Redesigning a nanobody against polyhydroxyalkanoic acid synthase

The target is a bacterial protein annotated as polyhydroxyalkanoic acid synthase, and the sequence here may be a single domain of it. Its site consists of largely hydrophobic helical surfaces, with nearby strand and loop residues and a few positive charges.

Target sequence: MNKPLTVTIPHQLGREEAKRRLVTGIGQARGYLETVASRIEEQWTGDRLDFHLVALAQAVSGRIDVLDDRVEMEVQLPWALGLLANKIKDRVQRQGTLMLEKKS

Starting nanobody: ELQLVESGGGLVQAGGSLTVSCAASGFTDGYLIMGWSRQAPGKERELVAYILSDGTIVYEDTVKGRFTISRDNAKNTLYLQMNSLKPEDTAMYYCARLVDDGGWRLYWGQGTQVTVSG

Folding the sequences together gives this model.
Amino acid sequence: MNKPLTVTIPHQLGREEAKRRLVTGIGQARGYLETVASRIEEQWTGDRLDFHLVALAQAVSGRIDVLDDRVEMEVQLPWALGLLANKIKDRVQRQGTLMLEKKS
Amino acid sequence: ELQLVESGGGLVQAGGSLTVSCAASGFTDGYLIMGWSRQAPGKERELVAYILSDGTIVYEDTVKGRFTISRDNAKNTLYLQMNSLKPEDTAMYYCARLVDDGGWRLYWGQGTQVTVSG
């Protein structure tokens, strides 16, 4: 249960635009996230976001790296939430892909 | 309206037993997790016992062997049987349900107080 969850979301936006969309998307999702999590803390250092939160009374931490052609996310799930890891990965993958879709 | 309503809390002496209940209304059969958390005065809310949709049951280590989670699908009710209660079990006990209805939604009840004296 201590294995990190990893998600990679490819994009064709370039680093600056991908980061801008991620910042906006996280801000838009904040209210929703607060319905399932608490004590949400995030800190950007360049193109890396470190975050911490509490979900289902369990501490969760992770990071997001924004690269030129992809976003890489690593989440340390506590053992109780690890049973939901595949569902979490699928949800994050879908939402991230939608957020980073190239405009027509 | 979707609601979770806990009941059955009260004052009990150390070593005693108590069952708390959570009646659910307005929910469909679908869930990812349902279960119990608790919050003692001055402390963070902590996981106590949860049932996952595949039937897997998870207990917090300090309650294993003393607490039993169960459900009655016909009454749409979740139970927590608490035996060998200790003063450190004193807390507000909250029922929770995580559902997937186009998005993940977590519902909490208002809580029921359990106080263990002695």

Numbering is sequential along each chain and follows no antibody scheme. Every change is made in the nanobody, and each mutant is built from and compared with the incumbent, the best design so far. All structures and outcomes are computed estimates that only experiments could confirm.

What happens with aspartate in place of Leu98, glutamine in place of Asp100 and tyrosine in place of Trp104, all in CDR3? Leu98 grazes target Leu56, and Asp100 forms a salt bridge with target Arg91. Trp104 lies against target Lys87 and Ile88, with a backbone hydrogen bond to target Tyr32. The mutant scores below the incumbent and cannot be placed reliably on the target. A charge beside hydrophobic surface and the loss of a salt bridge may both contribute.

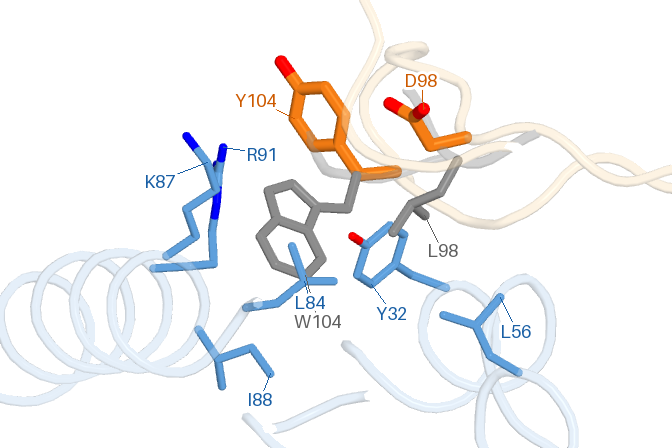
Tyr104 and Asp98 are laid onto the earlier pose near target Tyr32, Leu56 and Lys87, with old side chains gray, new ones orange and target residues blue. Dashes in these pictures mark polar contacts in a single prediction; only those that persist from model to model count as bonds in the text.

How does isoleucine fare in place of Leu106, a CDR3 residue resting on target Val36 and Leu56? It scores about level with the incumbent, so leucine stays. Isoleucine keeps both contacts and forms a backbone-to-backbone hydrogen bond with target Thr35, which suggests that either similarly sized hydrophobic side chain fits.

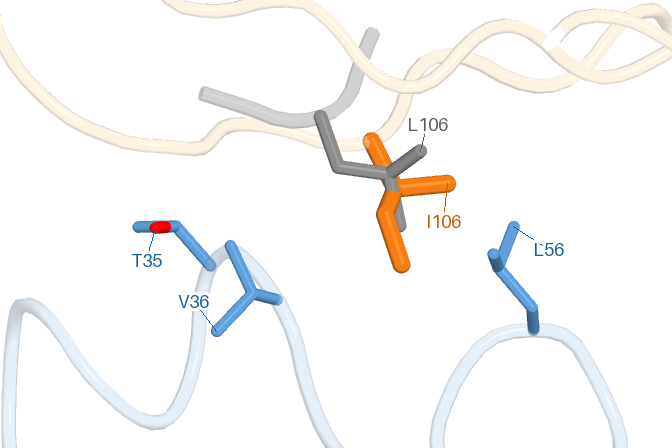
Isoleucine replaces Leu106 beside target Thr35, Val36 and Leu56.

What about leucine in place of Ile51 in CDR2, with glycine in place of Asp101 and isoleucine in place of Gly103 in CDR3? Only Gly103 reaches the target, brushing its Tyr32 and Arg91. The trio is predicted to stabilize the complex and is carried forward. Ile103 leans on target Tyr32, while the nanobody's Arg45 and Tyr50 engage target Ala57 and Leu56, respectively, though some other contacts fade. Covering the aromatic ring plausibly helps, but no single change can take the credit.

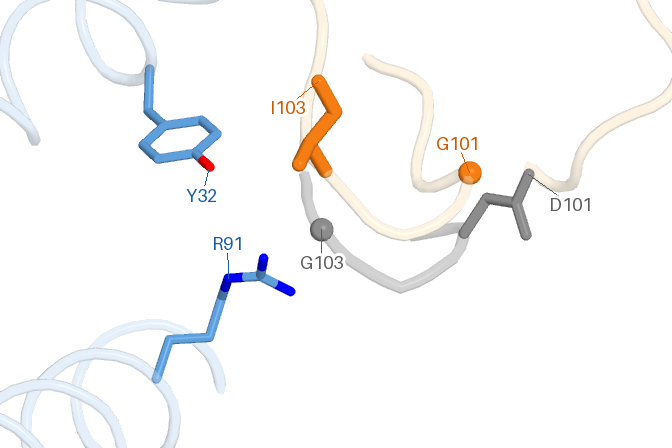
Isoleucine replaces Gly103 and glycine replaces Asp101, with target Tyr32 and Arg91 shown.

What follows from tryptophan in place of Tyr50, aspartate in place of Thr56 and lysine in place of Arg105? In CDR2, Tyr50 touches target Leu56 and hydrogen-bonds to its backbone, and Thr56 skims target Leu83. Arg105, in CDR3, meets target Thr35. This mutant scores far below the incumbent, and no dependable binding arrangement emerges. Losing the tyrosine hydroxyl or bringing a charge near target Leu83 could be responsible.

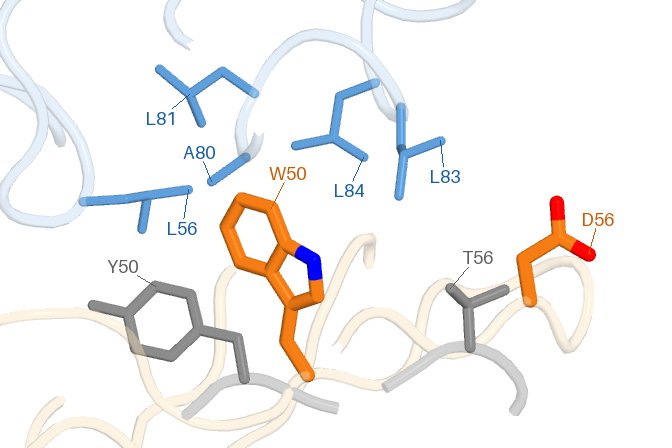
Tryptophan replaces Tyr50 and aspartate replaces Thr56 near target Leu56, Ala80 and Leu83.

How does the complex respond to alanine in place of Leu52 in CDR2 and tryptophan in place of Leu98? These leucines contact target Leu83 and Val36, respectively. The mutant scores above the incumbent and takes its place. Ala52 only grazes target Leu83, but Trp98 spans target Val36, Ala55, Leu56 and Leu84. Its broad ring probably fills a hydrophobic hollow, although this pair does not separate the two effects.

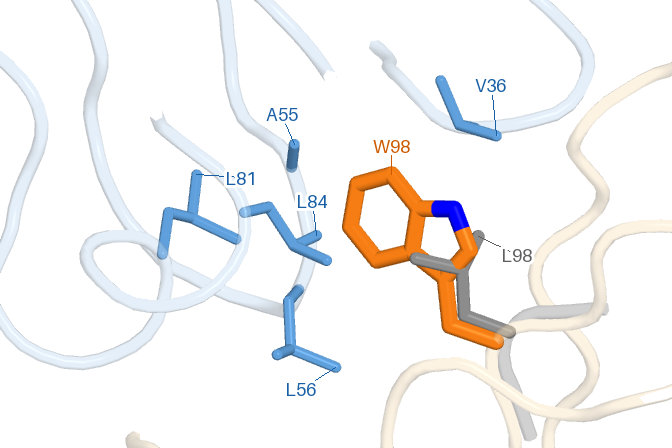
Tryptophan replaces Leu98 among target Val36, Ala55, Leu56, Leu81 and Leu84.

What does isoleucine do in place of Trp104, which now lies along target Lys87, Ile88 and Arg91 and makes a backbone hydrogen bond to target Thr35? It is predicted to destabilize the complex greatly. Ile104 touches target Val36 and Arg91, and its backbone bond goes to target Tyr32. The smaller side chain apparently cannot cover target Ile88 and the hydrocarbon stem of target Lys87 as tryptophan does.

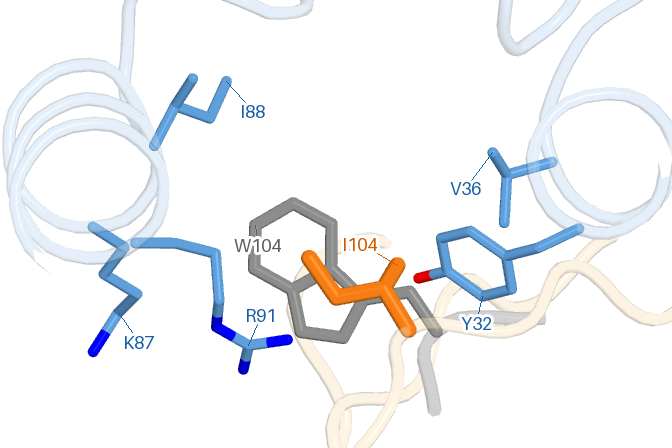
Isoleucine replaces Trp104 near target Val36, Lys87, Ile88 and Arg91.

What comes of threonine in place of Met34, a CDR1 residue with no lasting target contact? The mutant scores far above the incumbent, and the change is kept. Thr34 makes no steady contact either, so direct interactions do not explain the gain. Neighbouring Ile33 shifts from target Leu56 to target Leu83, and framework Arg45 gains a backbone hydrogen bond to target Gln58, hinting at an adjustment in how the nanobody sits.

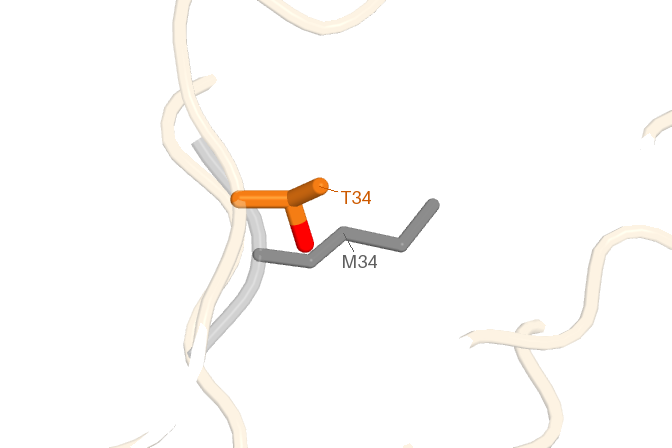
Threonine replaces Met34, with no target residue close enough to draw.

Where does the design go with alanine in place of Trp98 and asparagine in place of Leu106? Trp98 now touches target Val36, Ala55, Leu56, Leu81 and Leu84. Leu106 also meets target Val36 and Leu56, and pairs backbones with target Thr35. The mutant lands far below the incumbent, without a trustworthy pose. Together the changes probably strip too much nonpolar surface from one patch.

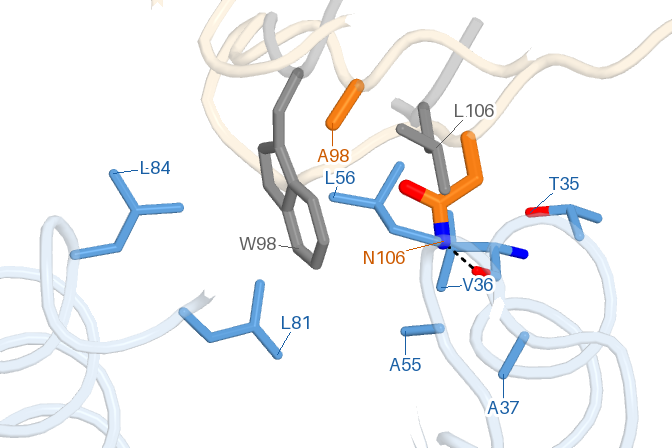
Alanine replaces Trp98 and asparagine replaces Leu106 near target Thr35, Val36, Leu56 and Leu84.

And tryptophan in place of Ala96, which lightly touches target Leu56 from the base of CDR3? The prediction is a strongly destabilized complex. Trp96 does press against target Leu56, but the nanobody's Arg45 lets go of target Ala57 and Gln58, and its Ile33 leaves target Leu83. The added bulk seems to displace useful contacts elsewhere.

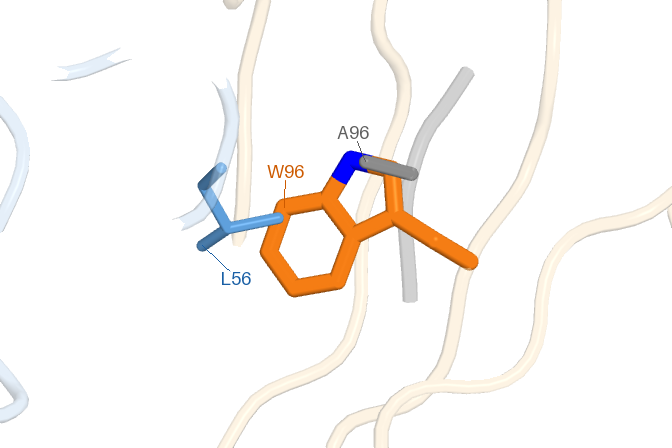
Tryptophan replaces Ala96 beside target Leu56.

What results from asparagine in place of Ala52, tyrosine in place of Val58 and valine in place of Trp98? In CDR2, Ala52 now rests on target Leu83, and Val58 on target Trp79 and Leu83, while Trp98 occupies its hydrophobic patch. The combination scores far below the incumbent. Asn52 hydrogen-bonds to the backbone of target Leu83 and Tyr58 meets target Trp79 and Ala80, but Val98 scarcely reaches target Val36 and Leu56. The lost ring likely outweighs the new contacts.

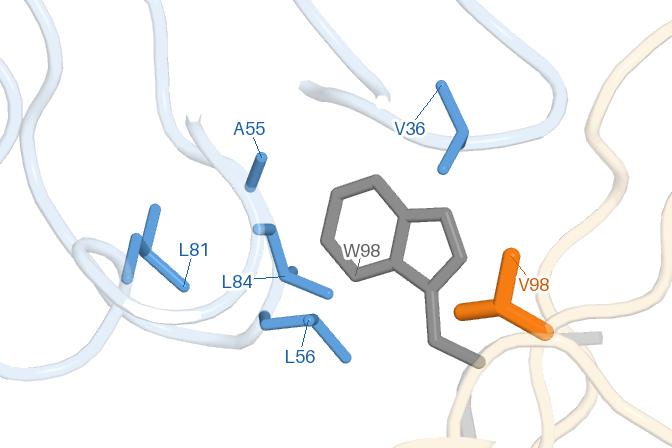
Valine replaces Trp98 among target Val36, Ala55, Leu56, Leu81 and Leu84.

How does phenylalanine fare in place of both Ile33 and Trp104? Ile33 contacts target Leu83 and Leu84, and Trp104 covers target Lys87, Ile88 and Arg91. The pair is predicted to destabilize the complex severely, leaving its geometry uncertain. Phenylalanine may be too bulky at the first position, too small at the second, or both.

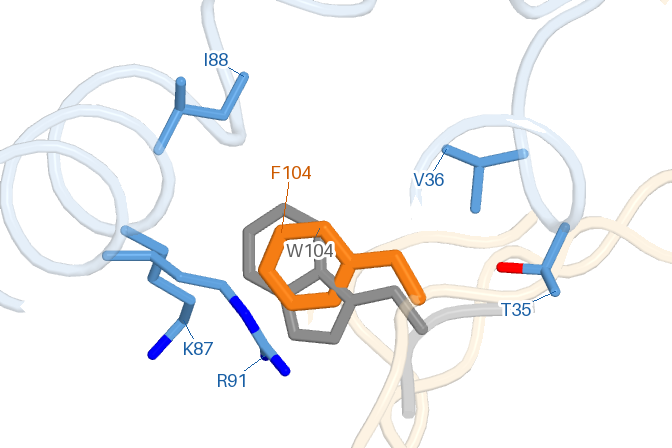
Phenylalanine in place of Trp104 is laid onto the earlier pose near target Lys87, Ile88 and Arg91.

What about tyrosine in place of Leu106, which still adjoins target Thr35, Val36 and Leu56? This mutant scores far below the incumbent and finds no convincing placement. Since isoleucine is tolerated in the earlier design, the spot probably suits a compact aliphatic group better than a long ring with a polar tip.

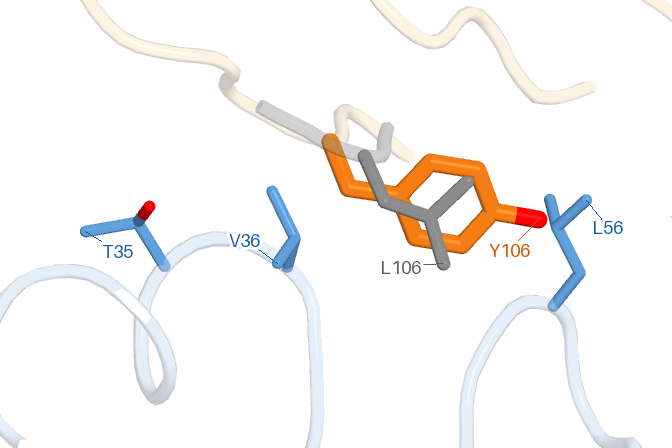
Tyrosine replaces Leu106 beside target Thr35, Val36 and Leu56.

What happens with aspartate in place of both Gly101 and Gly102, plus leucine in place of Trp104? Gly101 has no steady partner, Gly102 brushes target Arg91, and Trp104 lies along that same helix. A large destabilization is predicted. Asp102 makes a backbone hydrogen bond to target Arg91 and salt bridges appear elsewhere, yet Leu104 has only a backbone bond to target Tyr32. The polar gains apparently cannot make up for the tryptophan's packing.

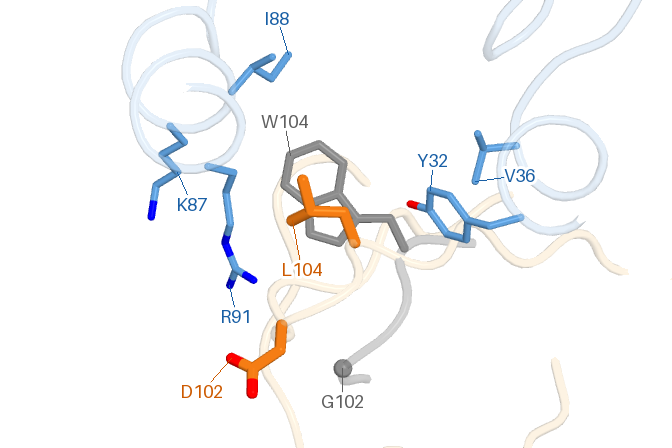
Leucine replaces Trp104 and aspartate replaces Gly102 near target Tyr32, Lys87 and Arg91.

How do isoleucine in place of Thr56 and leucine in place of Trp98 perform? Thr56 now sits against target Leu83, and Trp98 bridges the patch around target Val36, Leu56 and Leu84. The mutant scores below the incumbent. Ile56 keeps its predecessor's contact, whereas Leu98 retains only target Val36, which points to the smaller side chain at 98 as the likelier cause.

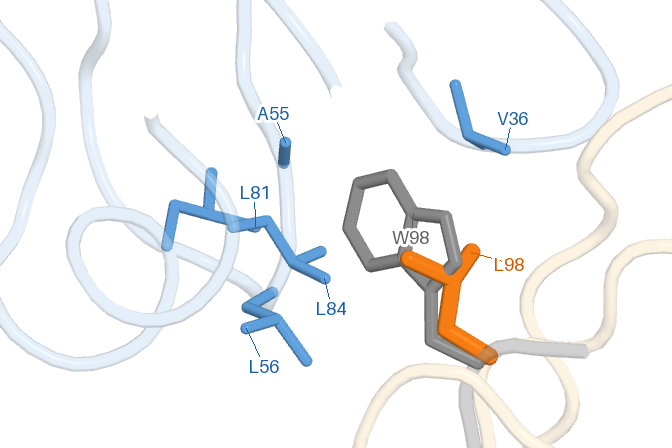
Leucine replaces Trp98 among target Val36, Ala55, Leu56, Leu81 and Leu84.

What does leucine do in place of both Ile33, beside target Leu83 and Leu84, and Trp104, beside target Lys87, Ile88 and Arg91? The result falls far below the incumbent. Leu33 keeps the same partners, but Leu104 turns to target Val36, and the nanobody's Ile103, Arg105 and Leu106 lose contacts with target Thr35. Trp104 may therefore help position the surrounding loop.

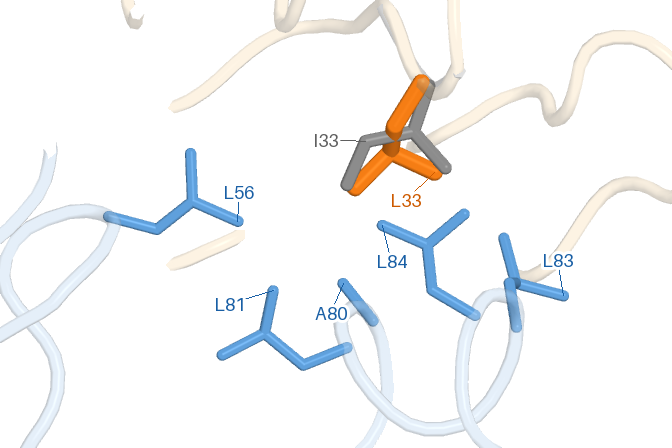
Leucine replaces Ile33 near target Leu56, Leu83 and Leu84.

What follows from leucine in place of Ile33, arginine in place of Tyr50 and phenylalanine in place of Tyr59? Ile33 meets target Leu83 and Leu84, Tyr50 rests on target Leu56 and Ala80, and Tyr59 in CDR2 skims target Trp79. These changes are predicted to destabilize the complex sharply, and no reliable pose emerges. Arginine's charge against a nonpolar surface is a plausible cause, though it is not tested alone.

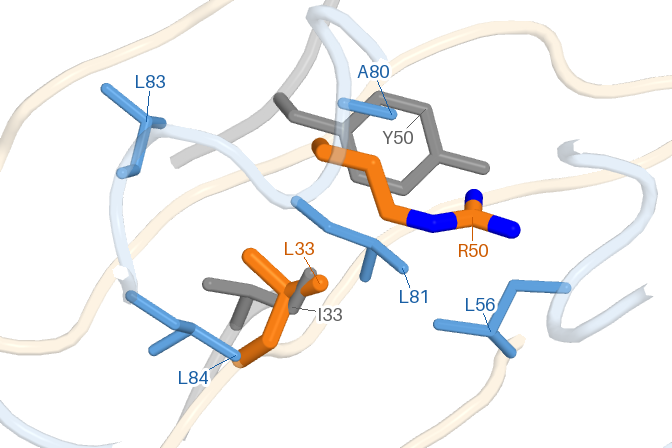
Leucine replaces Ile33 and arginine replaces Tyr50 near target Leu56, Ala80 and Leu83.

The best design overall is the incumbent established by threonine in place of Met34. It also carries Leu51, Ala52, Trp98, Gly101 and Ile103, scores far above the starting nanobody, and has a confidently predicted interface.

Final sequence: ELQLVESGGGLVQAGGSLTVSCAASGFTDGYLITGWSRQAPGKERELVAYLASDGTIVYEDTVKGRFTISRDNAKNTLYLQMNSLKPEDTAMYYCARWVDGGIWRLYWGQGTQVTVSG

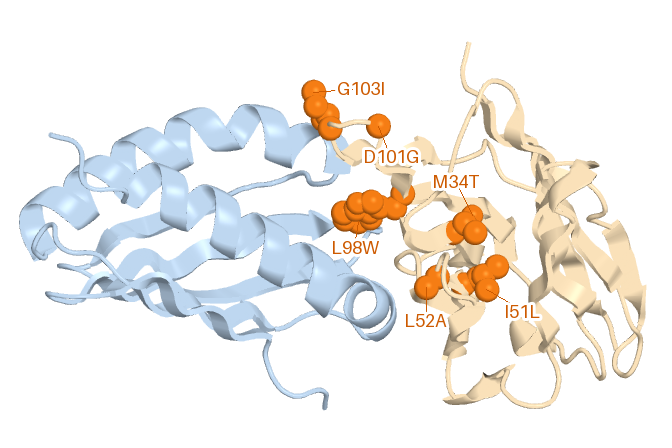
The final complex shows the target in pale blue, the nanobody in pale orange and the changed side chains as orange spheres.

The predictions favor broad hydrophobic coverage led by two CDR3 tryptophans. Trp98 spans target Val36, Ala55, Leu56, Leu81 and Leu84, while Trp104 covers target Lys87, Ile88 and Arg91. Around them, they favor leucine or isoleucine at 106, backbone hydrogen bonds to target Thr35 and, less certainly, isoleucine at 103 against target Tyr32. The nanobody's Ile33, Leu47, Tyr50 and Val58 extend the coverage across target Leu56, Trp79, Ala80 and Leu83, and threonine at 34 appears to help indirectly.

The predictions disfavor shrinking either tryptophan or putting a bulky ring at 96 or 106. Judging from combined changes only, they also disfavor charges at nanobody positions 50, 56 and 98, which face the target's nonpolar surface.